Design review: a nanobody against a DUF5615 domain-containing protein

The target is a DUF5615 domain-containing protein from Chloroflexota, and the binder is a nanobody (VHH).

Target sequence: MRLLIDEMWPRFVAQALRERGHDVVSVAERHDLRTRPDAVILAAAVAEGRVVVTENAKDFRPMAQAELRAGRPYPACIFTDDQTWLRTRSGARAGGRLVTALDALLTSGEDVEGELWLSPID

Starting nanobody sequence: EVQLVESGGGLVQAGGSLRLSCVASGIISDSNPLAWYRQPPGNERDWVATIYGGIIAYADSVKGRFTVSRDNAKNTLYLQMNSLEPEDTATYYCWDYLREIWGQGTLVTVSS

Co-folded model of the target and the binder:
């Protein structure tokens, strides 16, 4: 499974996962995707055979569900719910927990078809 | 080998309208994300609009003035440009996300 991580997560997350042998890129590393609307990010992910990882389910989920209702394939997404993925004491998002959870998911060899709500691994 | 050919560019007065076409020599479908970009003289290529299935997005500078659409039976992507401004002067390109190919471009010049 190949991933595209939303720019709301730090770019070191994709780098750490690549160091573990996974095919993962960040929107923050992509000049062609930085600051683009979520629709463009989703379109690029589909074209590249990547699954989007994002906290922004409110914007991505309606687009994906509309495609399914129209009889088109559901563009796969992995969601990191804000209530499950709490910020650190400094207010920064804890990217290290995301690396751990995504590494476990990618190592499992399972594909995501549709949506997956990712849980942290402690 | 699939090719993209843009047409419909030209010279137009500010406030005018143009409709651009991008014809693909191969089959395109709703699962085929497509986009319009533009390159103003002396500048880098800028994103204008993207269409993927029923999902459509526009750059802020063109929202409300430009409309992207597609006709899959004709393998054609359209850009309807209304209320044109001199700042819209650029070479307009279509982009196929799946095949990673550009068209050759069509020049739009908007005079004040």
């Amino acid at each position: 499974m190949r991933l595209l991580i939303d720019e709301m997560w730090p770019r070191f997350v994709a780098q750490a996962l690549r160091e573990r042998g996974h095919d993962v890129v960040s929107v923050a590393e992509r000049h062609d995707l930085r600051t683009r609307p979520d629709a463009v990010i989703l379109a690029a992910a589909v074209a590249e055979g990547r699954v989007v990882v994002t906290e922004n389910a409110k914007d991505f989920r309606p687009m994906a569900q509309a495609e399914l209702r129209a009889g088109r394939p559901y563009p796969a997404c992995i969601f990191t719910d804000d209530q499950t993925w709490l910020r650190t004491r400094s207010g920064a998002r804890a990217g290290g927990r995301l690396v751990t959870a995504l590494d476990a998911l990618l190592t499992s060899g399972e594909d995501v078809e549709g949506e997956l709500w990712l849980s942290p691994i402690d | 080998e699939v090719q993209l050919v843009e047409s419909g560019g030209g010279l137009v007065q500010a406030g005018g309208s143009l409709r651009l076409s991008c014809v693909a020599s191969g089959i395109i479908s709703d699962s085929n994300p497509l986009a319009w970009y533009r390159q103003p003289p002396g500048n880098e290529r800028d994103w204008v609009a993207t269409i993927y299935g029923g999902i459509i997005a526009y750059a802020d500078s063109v929202k409300g003035r430009f409309t992207v659409s597609r006709d899959n039976a004709k393998n054609t992507l359209y850009l309807q440009m209304n209320s044109l401004e001199p700042e819209d002067t650029a070479t307009y390109y279509c982009w196929d996300y799946l095949r990673e190919i550009w068209g050759q471009g069509t020049l739009v010049t908007v005079s004040s």

The structures and the effects of every change were computed from models of the interface; none of them was measured in an experiment.

The first mutant carried three replacements in CDR2 of the starting design: Y52M, G54D and A57V. Due to this trio, the interaction was predicted to be undermined, by a plain margin. In the starting design, the binder's Y52 lay against A43 and V46 of the target, the backbone of G54 hydrogen-bonded to the target's E67, and A57 sat against the target's P37. No dependable placement came out for the mutant, so the fate of those contacts is unknown. D54 would have brought a negative charge towards the acidic E67, a possible reason for the loss, but the three changes came together and none can be blamed alone. The starting design was kept.

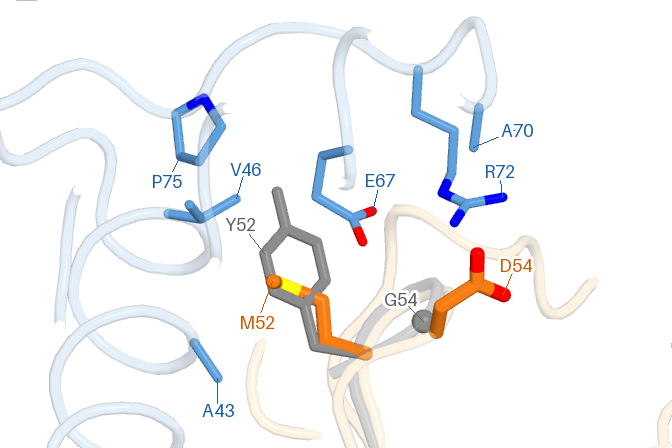
Y52M and G54D laid onto the earlier design's pose, with the old side chains gray, the new ones orange and the target's A43, V46, E67, A70, R72 and P75 blue. The close-ups each come from a single predicted structure, whose polar contacts are dashed; the text follows the consensus of the predictions, so the two can differ.

The second mutant had one replacement, A57S, in CDR2. It was likely a setback, again a plain one by prediction. A57 had rested its small nonpolar side chain on the target's P37. Serine is nearly as small but carries a polar hydroxyl, which probably suits the surface of a proline less well. The model gave no trustworthy position for S57, so this remains an inference, and the starting design still stood.

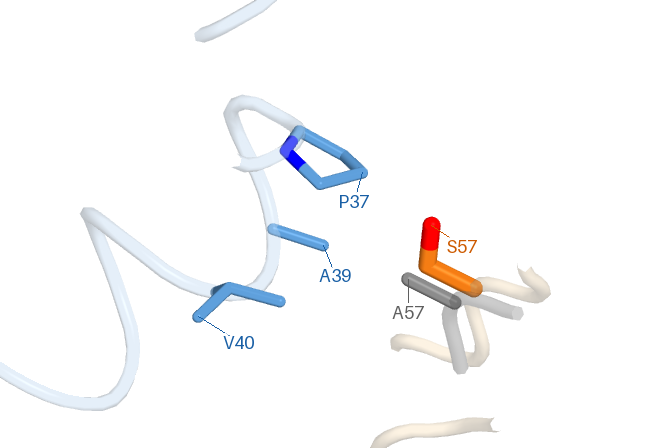
A57S, shown with the target's P37, A39 and V40.

The third mutant tried A57F at the same place. The variant's predicted affinity for the target decreased, also plainly. Phenylalanine is nonpolar, as alanine is, but far larger, and the likeliest difficulty is that its ring had too little room beside P37. The variant's placement was too uncertain to confirm a clash. The starting design went forward unchanged.

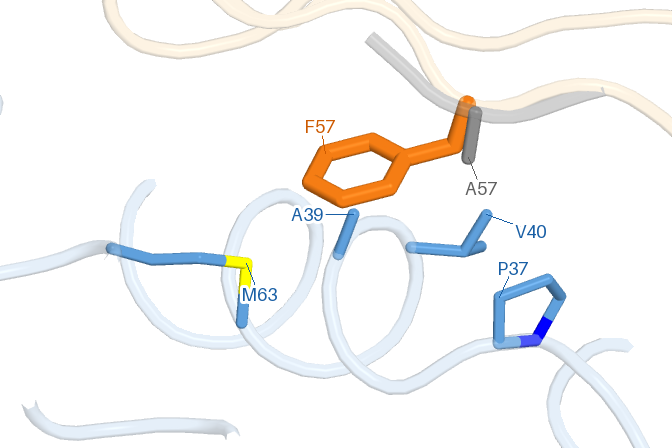
A57F laid onto the earlier design's pose, with the target's P37, A39, V40 and M63.

The fourth mutant carried G54R in CDR2. Under this replacement, predicted affinity for the target went down by a plain margin. G54 has no side chain, and its contribution was the backbone hydrogen bond to the target's E67. An arginine there might have been expected to attract that acid, so charge does not explain the result; the sheer size of the new side chain is a more plausible cause. With no reliable pose for R54, the contacts cannot settle it. The mutant was dropped.

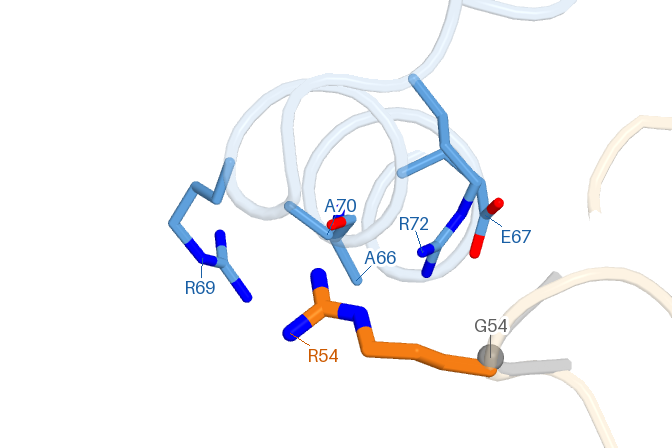
G54R laid onto the earlier design's pose, with the target's A66, E67, R69, A70 and R72.

The fifth mutant moved to CDR3 with Y97S. The replacement was predicted to weaken binding plainly. Y97 had set its aromatic ring against the target's A44, and serine is too small to cover the same surface, which probably cost nonpolar contact. Where S97 would sit was left unresolved. The best design so far was still the starting one.

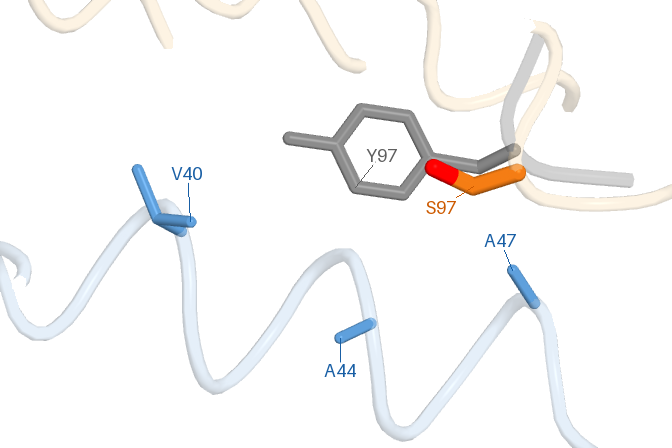
Y97S, shown with the target's V40, A44 and A47.

The sixth mutant combined three CDR2 replacements: T50V, Y52R and I55M. With them, the binder likely ranked below the best design so far, by a plain margin in the predictions. T50 had made only slight contact with the target's V40 and A43. Y52 lay on A43 and V46, and I55 reached A39, M63 and E67. Putting a charged arginine among nonpolar target residues is a reasonable suspect, but the three changes were never separated here, and the model offered no firm placement for any of them. The mutant was not kept.

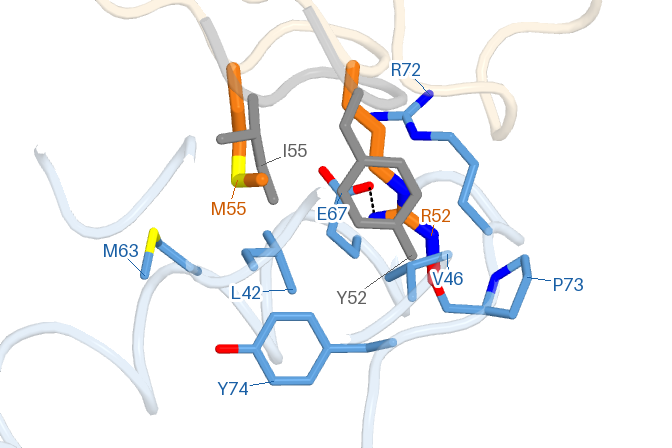
Y52R and I55M, shown with the target's L42, V46, M63, E67, R72, P73 and Y74.

The seventh mutant carried Y52M alone. Due to this replacement, the interaction was predicted to be reinforced, and by a large margin. The tyrosine had touched the target's A43 and V46; the methionine settled against L42 and V46 instead. Nearby, the binder's S31 gained contact with P73, P33 with V46, and I55 with Y74, while Y97 lost its contact with A44. A flexible, wholly nonpolar side chain probably suits this greasy patch better than a ring with a hydroxyl. The result also shows that Y52M by itself was not what sank the first mutant. M52 was carried forward.

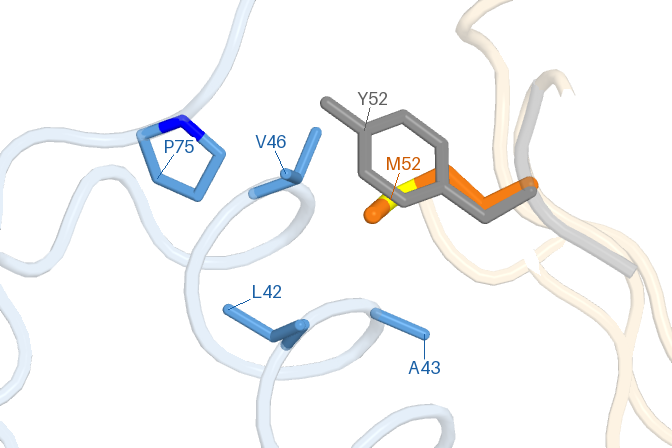
Y52M, shown with the target's L42, A43, V46 and P75.

The eighth mutant made the replacement D30E in CDR1, on the design with M52. It was likely a wash. D30 had lain against the target's R72 and formed a salt bridge with it, and E30 did both as well. The two side chains carry the same negative charge and differ only in length, so a similar prediction is unsurprising. The best design so far kept D30.

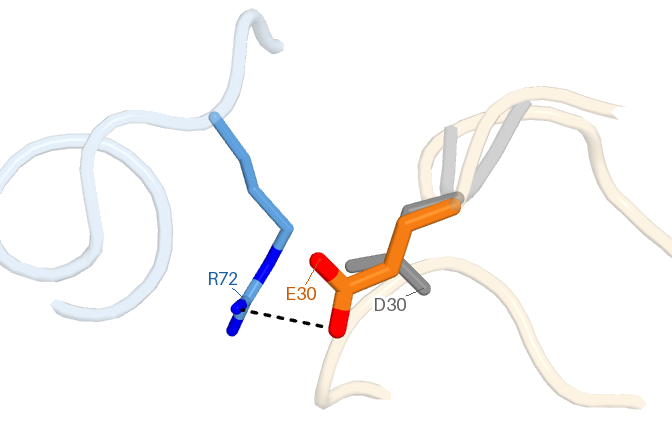
D30E, shown with the target's R72.

The ninth mutant joined I55L in CDR2 to Y97F and L98F in CDR3. The variant's predicted affinity for the target decreased by a large margin. I55 had been in contact with the target's A39, M63, E67 and Y74, Y97 with A43, and L98 with A47. All three newcomers are nonpolar, so lost greasiness is not an obvious cause. The model did not place them dependably, the contacts do not explain the drop, and the blame cannot be divided. The design with M52 remained the one to build on.

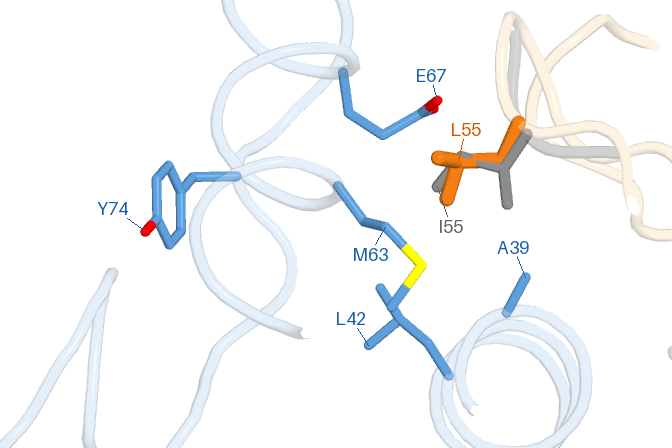
I55L, shown with the target's A39, L42, M63, E67 and Y74.

The tenth mutant tested position 55 alone, with I55V. Under this replacement, predicted affinity for the target went down, and the drop was large. Valine is also branched and nonpolar but slightly smaller, so it probably filled the space between A39, M63, E67 and Y74 less fully. That such a small trim should cost so much is surprising, and the lack of a settled pose leaves the reason open. I55 stayed.

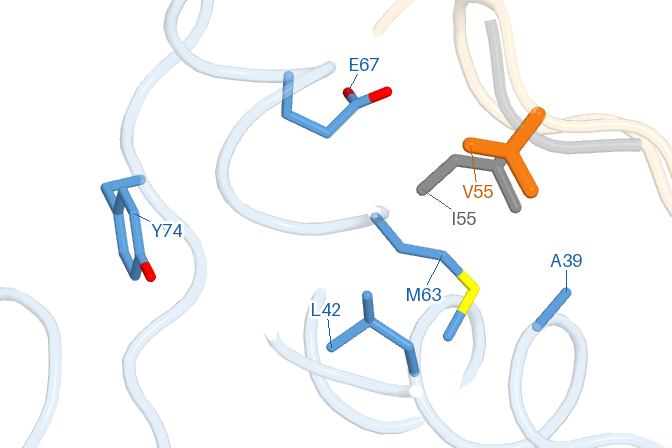
I55V, shown with the target's A39, L42, M63, E67 and Y74.

The eleventh mutant carried G53L in CDR2. The replacement was predicted to weaken binding by a large margin. G53 had only grazed the target's E67 and R72. A leucine would add nonpolar bulk beside two charged residues, a likely mismatch, though its position was not resolved with any certainty. Glycine was retained.

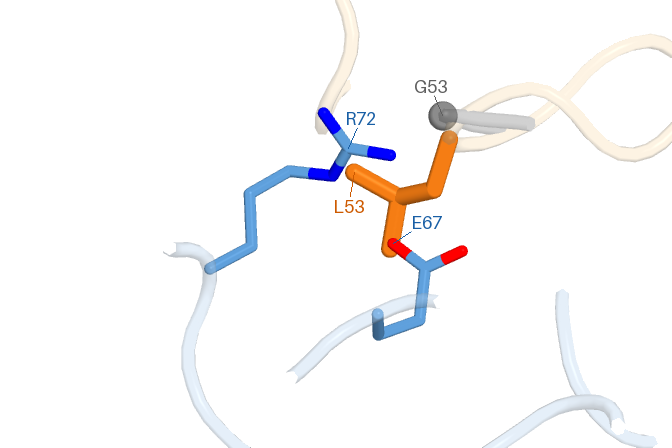
G53L, shown with the target's E67 and R72.

The twelfth mutant returned to position 57 with A57K. With it, the binder likely ranked below the best design so far, and far below. The alanine was still resting on the target's P37. Lysine is both long and charged, and neither property matches a small nonpolar contact; that is the probable reason, although no reliable pose was available to check it. A57 was kept.

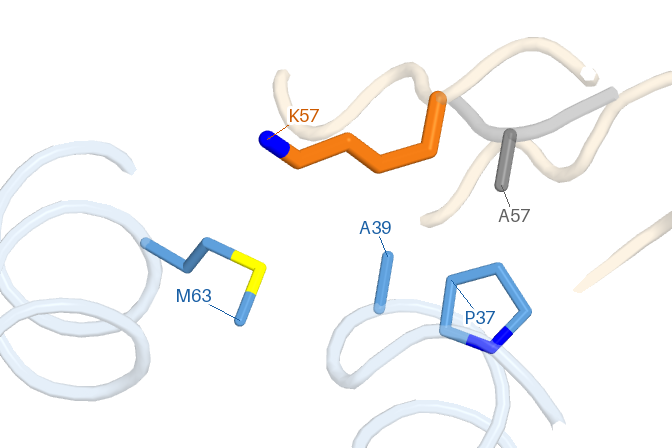
A57K, shown with the target's P37, A39 and M63.

The thirteenth mutant replaced the same isoleucine as before with a larger aromatic residue, I55F. Due to the replacement, the interaction was predicted to be undermined, again by a large margin. Phenylalanine keeps the nonpolar character, so the likely problem was fitting a ring where isoleucine had met A39, M63, E67 and Y74. The model left F55 without a clear position. The design with M52 was still the best.

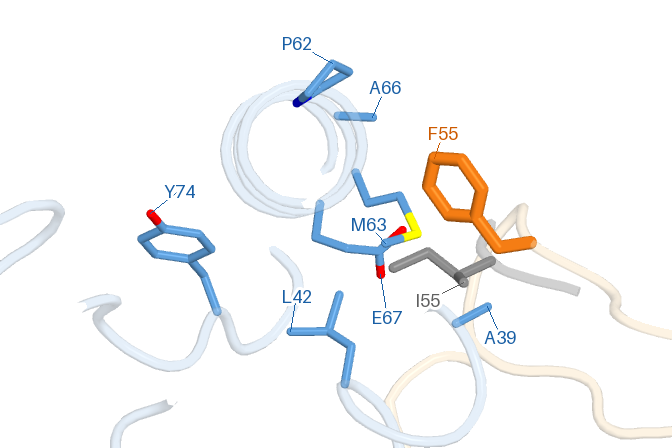
I55F, shown with the target's A39, L42, P62, M63, A66, E67 and Y74.

The fourteenth mutant combined D30E in CDR1 with T50M and G54S in CDR2. The set was likely an improvement, by a plain margin in the predictions. E30 kept the contact and salt bridge with the target's R72. M50 turned the slight touch of T50 into full contact with A39, V40 and A43, and S54 kept the backbone hydrogen bond to E67 while its side chain added another. P33 moved from V46 to A47, and M52 gained A43, but S31 lost P73 and I55 lost Y74. Since D30E alone had changed little, the gain probably involved M50, S54 or both, though they were not tested apart. All three replacements were carried forward.

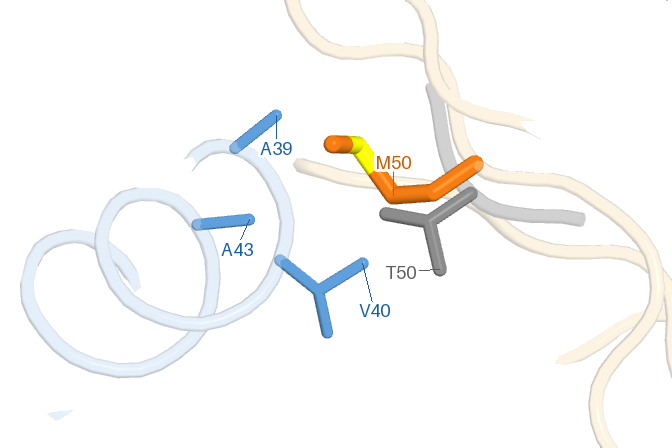
T50M, shown with the target's A39, V40 and A43.

The fifteenth mutant added S31R in CDR1. The variant's predicted affinity for the target increased plainly. S31 had lightly touched the target's V46, R72 and P73; R31 lay firmly against V46 and P73. The longer side chain probably covered more of the target's surface, with no salt bridge involved. Elsewhere, I55 gained L42, and Y97 regained A44 and formed a hydrogen bond to R30, while M52 gave up L42. R31 joined the best design so far.

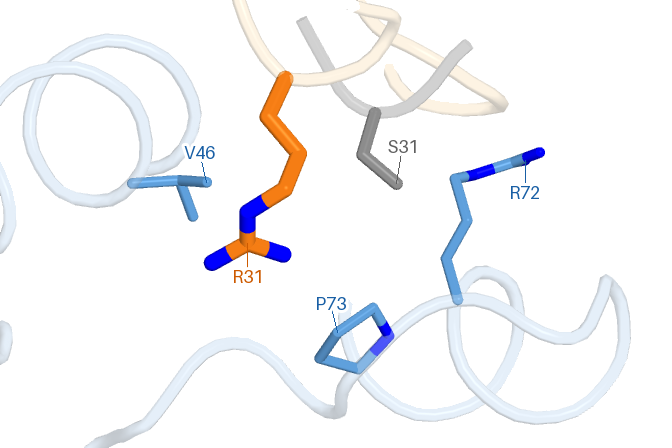
S31R, shown with the target's V46, R72 and P73.

The sixteenth mutant made three replacements at once: R31S, S54D and I55D. Under them, predicted affinity for the target went down by a large margin. The binder took up a different pose. S31 and D54 had no lasting contact with the target, so R31's hold on V46 and P73 and S54's hydrogen bonds to E67 were gone. D55 left A39, L42, M63 and E67 and formed a salt bridge with R36. That one new charge pairing probably could not repay the lost contacts, but the separate costs are unknown. The mutant was set aside.

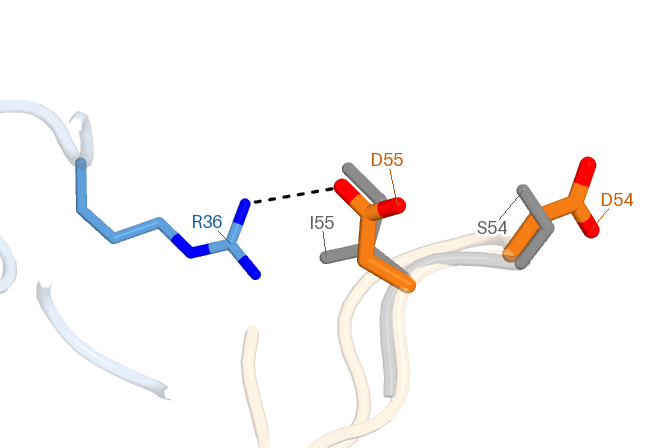
I55D and S54D, with the old binder laid onto the new pose and the target's R36 drawn.

The seventeenth mutant carried M52W in CDR2. The replacement was predicted to weaken binding by a large margin, even though W52 touched more of the target than M52 had: L42, A43, V46 and P75, against A43 and V46. Around it, E30 lost its salt bridge with R72, R31 lost V46, and I55 lost L42. The bulky ring system probably disturbed its neighbours more than its own contacts helped. M52 stayed.

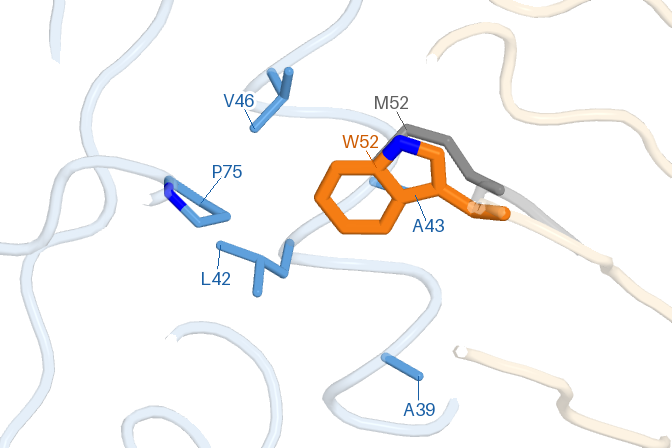
M52W, shown with the target's A39, L42, A43, V46 and P75.

The eighteenth mutant tried a positive charge at position 55, with I55K. With it, the binder likely ranked far below the best design so far. I55 had been nestled among A39, L42, M63 and E67. Lysine might have paired with the acid, but its charge probably sat poorly with the three nonpolar residues. No sound placement emerged to show which effect prevailed. Isoleucine was kept once more.

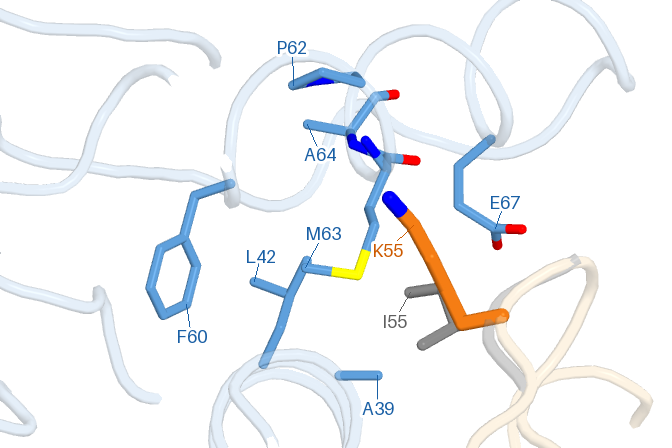
I55K laid onto the earlier design's pose, with the target's A39, L42, F60, P62, M63, A64 and E67.

The nineteenth mutant tried the other long, positively charged side chain there, I55R. Due to the replacement, the interaction was predicted to be undermined by a large margin. The same inference applies as for lysine: a charge set among A39, L42 and M63 was probably a poor exchange for isoleucine, whatever E67 might have offered. This pose, too, was unresolved, and the best design so far was left as it stood.

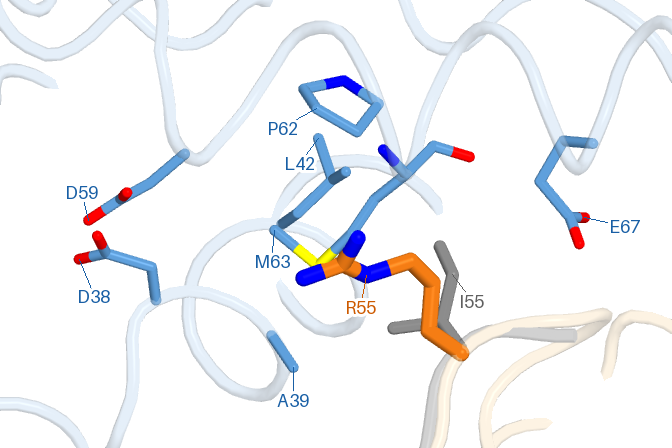
I55R laid onto the earlier design's pose, with the target's D38, A39, L42, D59, P62, M63 and E67.

The overall best was therefore the fifteenth mutant, which differs from the start by D30E, S31R, T50M, Y52M and G54S and was predicted to bind far better than it.

Final nanobody sequence: EVQLVESGGGLVQAGGSLRLSCVASGIISERNPLAWYRQPPGNERDWVAMIMGSIIAYADSVKGRFTVSRDNAKNTLYLQMNSLEPEDTATYYCWDYLREIWGQGTLVTVSS

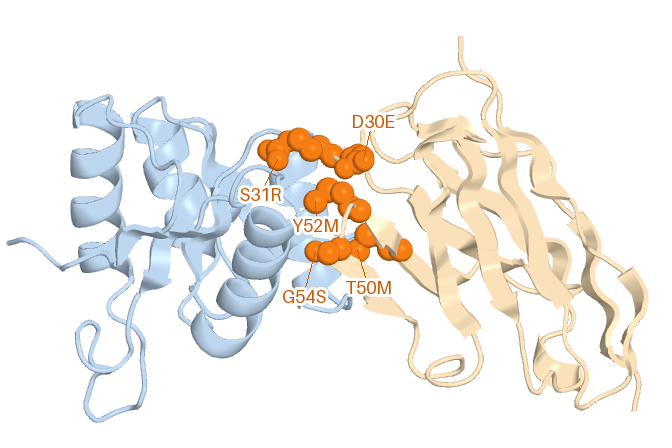
The whole final complex, with the target pale blue, the binder pale orange and the side chains at D30E, S31R, T50M, Y52M and G54S as orange spheres.

Taken together, the predictions favor a binder that lays compact, nonpolar side chains along the target's helical patch of A39, V40, L42, A43, V46, A47 and M63, with a few polar contacts at its edges. Position 55 wants isoleucine: valine, phenylalanine, lysine and arginine each fell far short alone, and leucine, methionine and aspartate appeared only in combinations that failed. Position 52 favors methionine over tyrosine, and tryptophan was too much. Methionine at 50 is promising but was never tested alone. Position 57 wants alanine against P37, since serine, phenylalanine and lysine all lost ground.

At the edges, position 30 wants an acid to pair with R72, aspartate or glutamate alike, and arginine at 31 is favored for its reach over V46 and P73. Position 54 should stay small: serine came in with a successful set and bonded to E67, arginine did worse alone, and aspartate appeared only in failed sets. Glycine is favored at 53 over leucine. In CDR3, tyrosine at 97 is worth keeping for its contacts with A44, A47 and E48 and its hydrogen bonds to R30 and E48, while L98 on A47 and the framework's W47 on R36, P37 and V40 complete the surface. What the predictions advise against is bulk at 53 and 57, and charge at 55.